The target is profilin.

Target sequence: MSWDSYISSLTQSEWVDDAVILGATPGQESIWASAPGGWLSGVTAAEVKAILNTDRGKLFCNGVTLAGKRCTVVRDALFVDGQFTMDVKMKTSEKEPDPFSLTIGKSISALIIAKGVKDAHGGKVNPPVFDMALYLRKMNM

Starting binder sequence: SERIRELEARLQDIKEFMKHIAERIAKLKAQLRELEEKAGGGEDSPEVQYIRLLIDANESKLAWLSEEYEEIEEELQEAKRQS

The two are predicted to dock like this:
Amino acid sequence: MSWDSYISSLTQSEWVDDAVILGATPGQESIWASAPGGWLSGVTAAEVKAILNTDRGKLFCNGVTLAGKRCTVVRDALFVDGQFTMDVKMKTSEKEPDPFSLTIGKSISALIIAKGVKDAHGGKVNPPVFDMALYLRKMNM
Amino acid sequence: SERIRELEARLQDIKEFMKHIAERIAKLKAQLRELEEKAGGGEDSPEVQYIRLLIDANESKLAWLSEEYEEIEEELQEAKRQS
Repeated sequence: MSWDSYISSLTQSEWVDDAVILGATPGQESIWASAPGGWLSGVTAAEVKAILNTDRGKLFCNGVTLAGKRCTVVRDALFVDGQFTMDVKMKTSEKEPDPFSLTIGKSISALIIAKGVKDAHGGKVNPPVFDMALYLRKMNM
Repeated sequence: SERIRELEARLQDIKEFMKHIAERIAKLKAQLRELEEKAGGGEDSPEVQYIRLLIDANESKLAWLSEEYEEIEEELQEAKRQS
């Protein structure tokens, strides 16, 4: 199964309109696949490193950035055994007025990020990411 | 007060999140029953084992969210007592 097939699996959800899968290994934070037409393909290695920072409290204070878009942390369980997801909400501005929900999931070697459609609650965006991170961990990935 | 409104908004968010996880669990359980009926009660296939794993994981997430809900609800009641 190609990484593009994993992306397609995420965007099959009517609540998810963008996704990216990236390497989470230090020094290897490159994009493996992304949804056509989305902006999550713009996520940088620096942004991945910040998301994986051990100081989780700073993320709640400072938020995180995805492809240059500022997000607030709604719930962080990215390093919690059996959970491995972080839910964020995009900050609004004049240019970007919609507070989109996104979920970040962590497998052993990858980050999985999915963006919700307008008005999708984080609880609709989280499950496909949560399930995929679990699947990849079961495959030692 | 602003703190009370914030805590109430967080409780509503968690409640809605839990609703969506519960719906996911129900769907997975229906899929499991369907697969078990086809198998006729034999050994669990790899597909059945995987769906059981997903159900267990999602039930644990629901329990984790329920604990967060209870903690925030307690904070809300304390904030109301102080206001």

All structures and binding effects described here were computed, and none was measured.

The first step was D13→T in the binder's first helix, where the aspartate formed a salt bridge with target R75 and a hydrogen bond with target H121. The variant was predicted to bind far more weakly and could not be placed reliably on profilin. Threonine is uncharged and branches near the backbone, so it probably could not replace a carboxylate that served both partners.

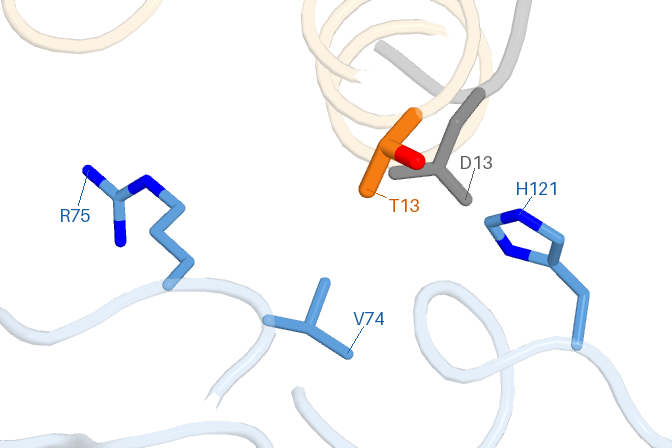
D13→T near target V74, R75 and H121, with the old side chain in gray, the new one in orange and target residues in blue. The close-ups each come from a single predicted structure, whose polar contacts are dashed; the description keeps to bonds found in a majority of the models.

Step 2 made S60→A in the second helix, at a serine that only grazed target Q83. Predicted binding was essentially unchanged, and the starting design remained the parent sequence. Alanine grazed Q83 too, and binder R24 picked up a contact with target P127. The hydroxyl apparently contributed little.

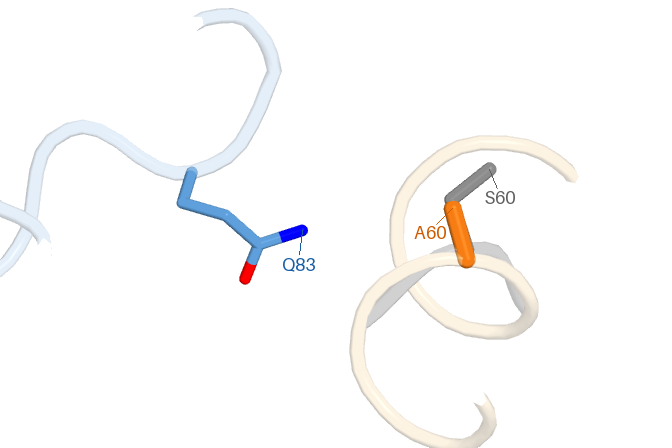
S60→A beside target Q83.

In step 3, L65→F replaced a second-helix leucine that rested against target R75. This variant was predicted to bind about as tightly as the parent sequence and was not kept. Phenylalanine also lay against R75, while binder K61 traded hydrogen bonds with target Q83 and T85 for one with N126. Either nonpolar side chain seemed able to cover the arginine.

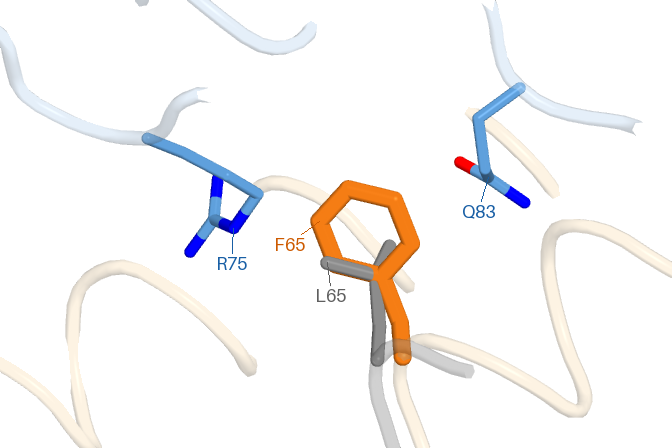
L65→F with target R75 and Q83.

Step 4, E16→F, changed a first-helix glutamate that leaned on target H121. The prediction was for much weaker binding. The new ring still touched H121, but the neighboring binder F17 lost target D87, H121 and G122 and met R75 instead. A bulky ring may have disturbed the local fit, although the contacts alone do not settle the cause.

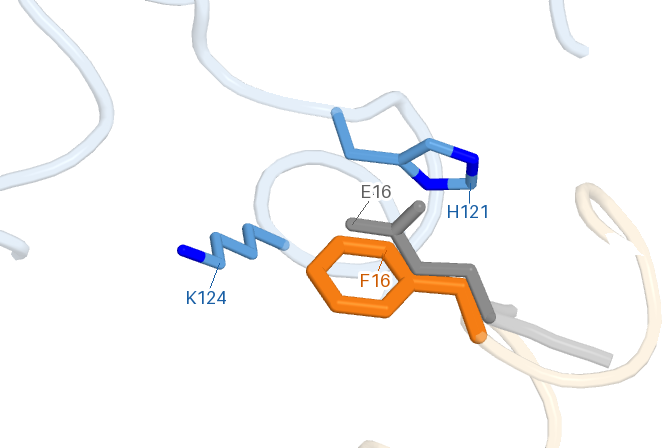
E16→F near target H121 and K124.

Step 5 returned to the leucine covering target R75, with L65→K. The binder was now predicted to bind far more weakly. Lysine put a positive charge close to the arginine, and contacts shifted around binder F17 and K61. Since phenylalanine had been tolerated here, repulsion was a likelier cause than size.

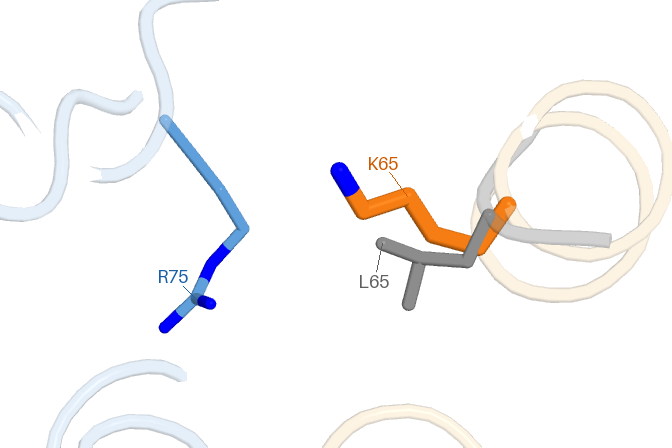
L65→K next to target R75.

F17→A, in step 6, removed a first-helix ring that nestled against target D87, H121, G122, G123 and N126. Much weaker binding was predicted, with no dependable model of the complex. Glycines leave the backbone exposed for a large side chain to lie against, and alanine's methyl group was probably too small to cover that surface.

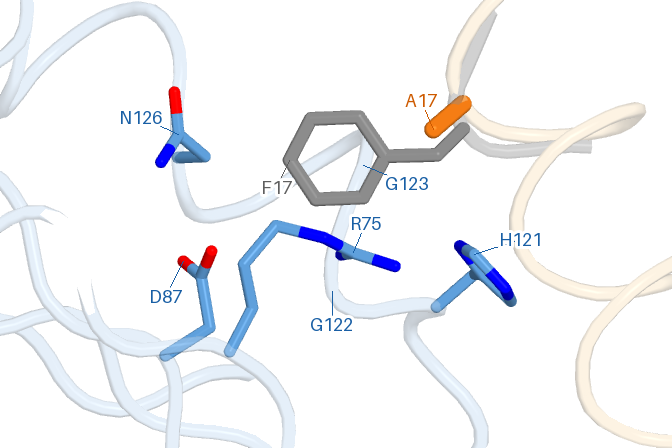
F17→A overlaid on the parent's pose, with target R75, D87, H121, G122, G123 and N126.

Step 7 combined D13→T, F17→Q, H20→Q and L65→Q. Binder D13 and L65 had engaged target R75, while D13, F17 and H20 all met target H121, and H20 also touched G123 and K124. Together, the mutations were predicted to weaken binding greatly. No trustworthy arrangement emerged. D13→T had done as much alone, so the glutamines could not be judged individually.

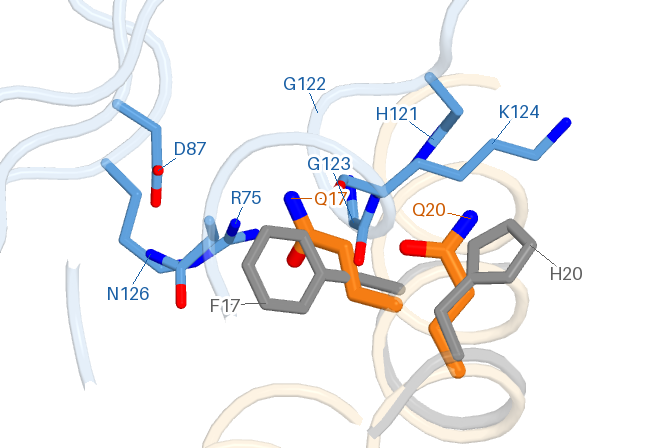
F17→Q and H20→Q overlaid on the parent's pose, with target R75, D87, H121 through K124, and N126.

In step 8, K61→M altered a second-helix lysine that hydrogen-bonded to target Q83 and T85 and lay against Q83 and F130. The methionine variant was predicted to bind much more weakly. It retained the packing but lacked those hydrogen bonds, and binder N58 also lost its bond to target D131. Methionine resembles lysine's stalk without the amino group, which suggests that the charged tip mattered.

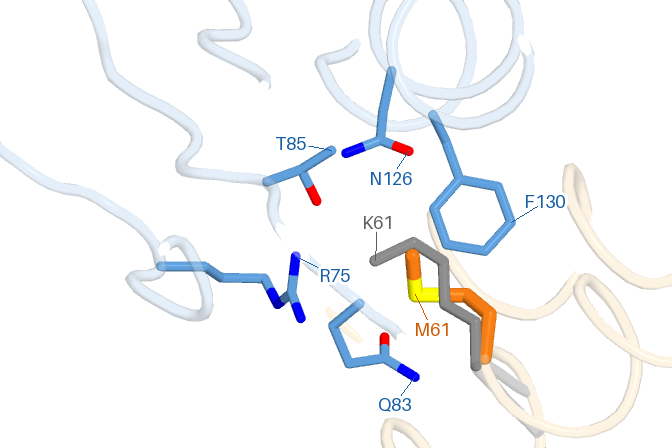
K61→M among target R75, Q83, T85, N126 and F130.

Step 9 was F17→E, again at the ring lying between target D87 and the stretch from H121 to N126. Predicted binding fell sharply, and the binder's position became uncertain. As with alanine, the broad nonpolar face was gone, and glutamate may also have been repelled by D87.

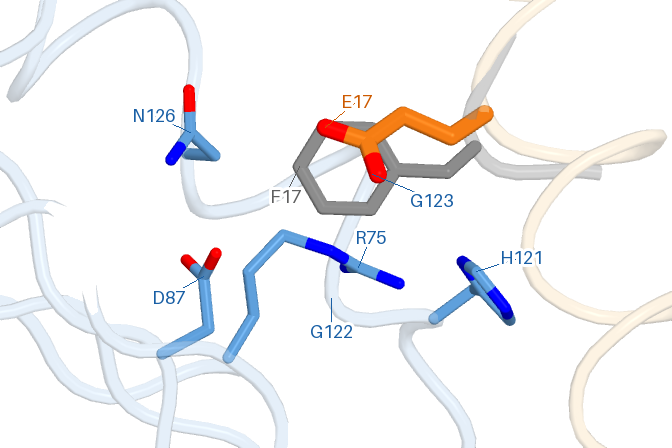
F17→E overlaid on the parent's pose, with target R75, D87, H121, G122, G123 and N126.

Step 10 introduced H20→I at the first-helix histidine touching target H121, G123 and K124. This design was predicted to bind more tightly and became the parent sequence. Isoleucine sat against G123 and K124. Elsewhere, binder F17 exchanged target D87, H121 and G122 for R75, binder R24 reached target P127, and binder K61 bonded to target N126. An aliphatic side chain plausibly suited the glycine and the lysine's hydrocarbon stalk better than a polar ring. The same F17 shift had accompanied E16→F, so it was no guide to the outcome.

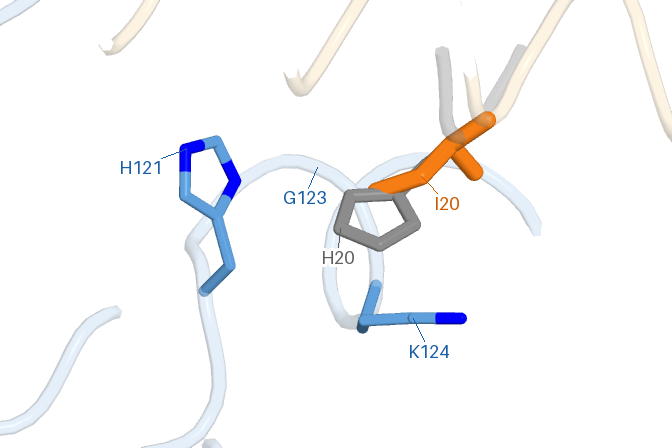
H20→I against target H121, G123 and K124.

Step 11 brought together E16→S, A57→M, K61→N and W64→N. In the parent sequence, E16 touched target H121, A57 touched F130, K61 bonded to Q83 and N126, and W64 lay on V80 and Q83. The combination was predicted to bind far more weakly. Serine kept H121, methionine added target G82 and L134, and both asparagines hydrogen-bonded to R75. However, binder D13 lost its salt bridge with R75, and binder Y50 left target Y135. Those losses, along with the missing lysine and tryptophan, may have outweighed the new contacts, but no mutation could be singled out.

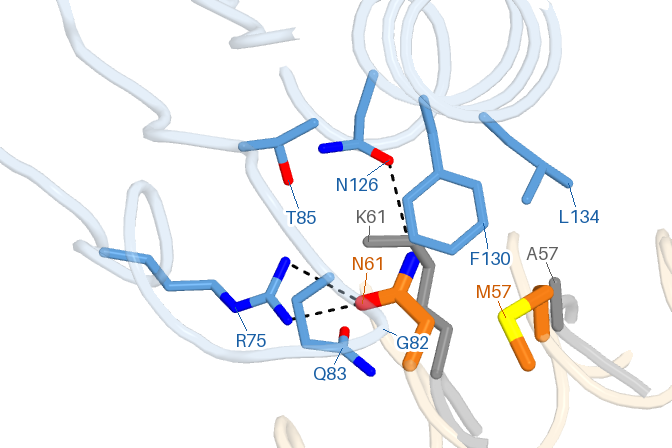
K61→N and A57→M with target R75, G82, Q83, T85, N126, F130 and L134.

Step 12 comprised D13→E, R24→A, L53→I and K61→E. Binder D13 and R24 had formed salt bridges with target R75 and D131, respectively. Binder L53 had lain on target L134 and K138, and K61 had bonded to Q83 and N126. Here the computation gave much weaker binding and no credible placement. Removing the arginine and reversing the lysine's charge were plausible causes, though neither was isolated.

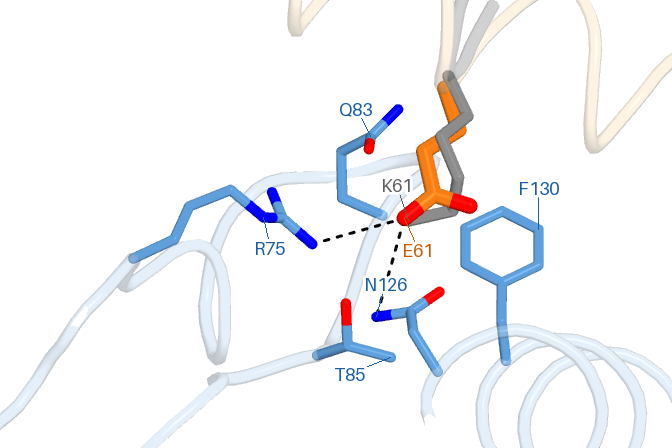
K61→E near target R75, Q83, T85, N126 and F130.

Step 13 made Q31→E in the first helix and Y50→F, N58→T and A63→Q in the second. Binder Y50 rested on target Y135, N58 only brushed F130 and D131, and the other two had no lasting contact with profilin. Tighter binding was predicted, and all four mutations passed into the parent sequence. F50 touched target L134 as well as Y135, and binder L54 gained target F130 and L134. T58 just skimmed F130, while E31 and Q63 stayed clear of the target. Closer nonpolar packing along this target helix was a reasonable explanation, but the credit belonged to the set.

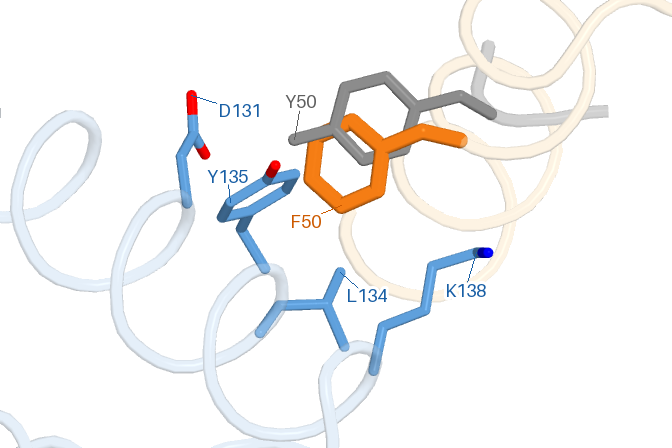
Y50→F with target D131, L134, Y135 and K138.

In step 14, Q12→E changed a first-helix residue with no persistent target contact. It made no appreciable difference to predicted binding and was left behind. Glutamate also stayed off the target, so its charge presumably had little to act on.

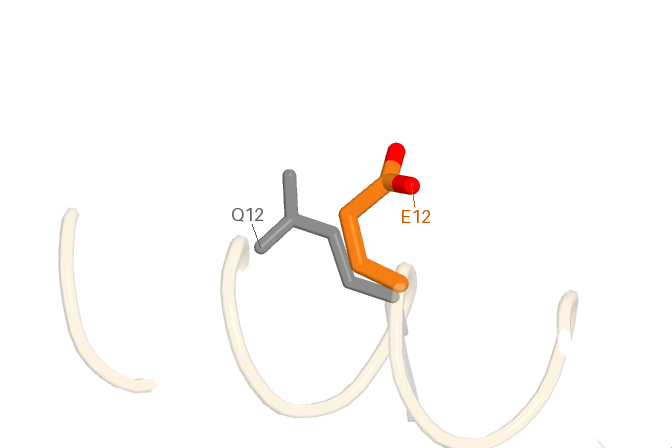
Q12→E, with no target residue near enough to draw.

Step 15, I14→V, shortened a first-helix side chain that only just reached target R75. The variant was predicted to bind much like the parent sequence, which was retained. Valine made the same glancing contact, suggesting that the extra carbon did little at the interface.

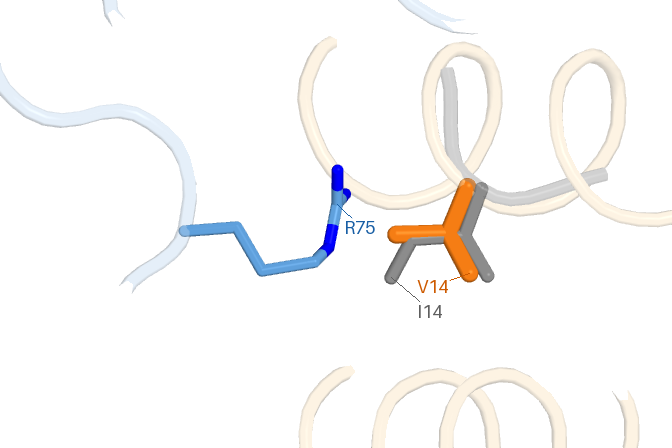
I14→V near target R75.

Step 16 joined D13→Q, I20→T, L53→K and L65→M. Binder D13 had held target R75 and H121, I20 had lain along H121, G123 and K124, L53 had covered L134 and K138, and L65 had covered R75. This set was predicted to bind far more weakly. The binder shifted, with Q13 keeping only a backbone hydrogen bond to H121, T20 touching only G123, and K53 scarcely reaching L134. M65 stayed on R75, but binder K61 lost its bond to target Q83. The missing salt bridge and reduced nonpolar contact probably both contributed, though their effects could not be separated.

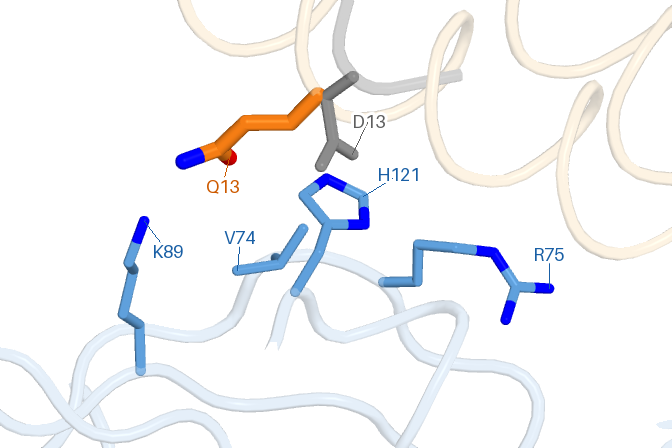
D13→Q with target V74, R75, K89 and H121.

Step 17 made E16→W at the glutamate resting on target H121. The variant was predicted to bind more weakly and was not kept. The binder took up a different pose, with tryptophan against target L134 and K138. Taken with E16→F, this suggested that large rings fitted poorly beside H121.

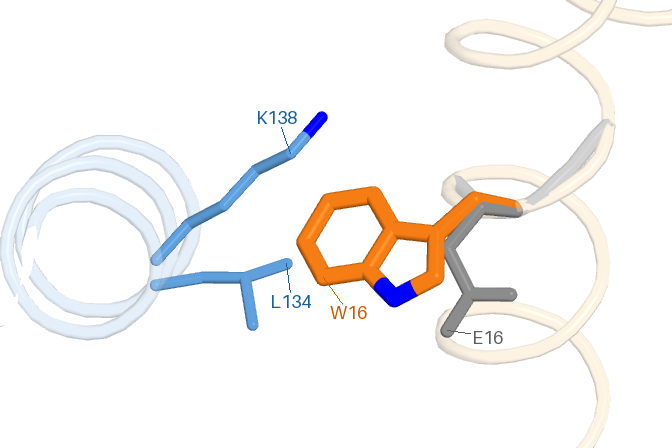
E16→W with target L134 and K138, the parent binder overlaid on the new pose.

The best design overall came from step 13 and carried H20→I, Q31→E, Y50→F, N58→T and A63→Q. It was predicted to bind more tightly than the starting design, with a confidently modelled interface.

Final binder sequence: SERIRELEARLQDIKEFMKIIAERIAKLKAELRELEEKAGGGEDSPEVQFIRLLIDATESKLQWLSEEYEEIEEELQEAKRQS

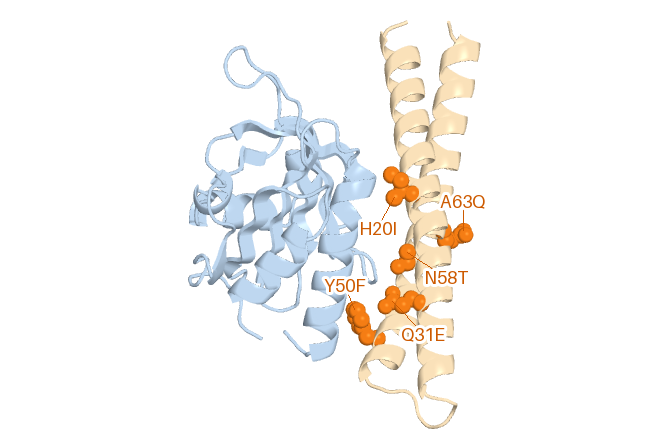
The whole final complex, with profilin in pale blue, the binder in pale orange and the side chains that differ from the start as orange spheres.

The predictions favored a binder with aspartate at 13 to engage target R75 and H121, phenylalanine at 17 against target R75, G123 and N126, and isoleucine at 20 along target H121 through K124. They also favored lysine at 61, bonding to target Q83 and N126 while lying on F130. Around target R75, the best design paired a nonpolar residue at 65 with a salt bridge from binder E68. Binder F50, L53, L54 and A57 gave nonpolar cover to target F130, L134 and Y135, and binder R24 paired with target D131, although these were not tested singly.

Conservative changes at binder positions 12, 14 and 60 mattered little. The predictions argued against removing the carboxylate at 13, a small or acidic residue at 17, a large ring at 16, losing the amino group at 61, and a positive charge at 65.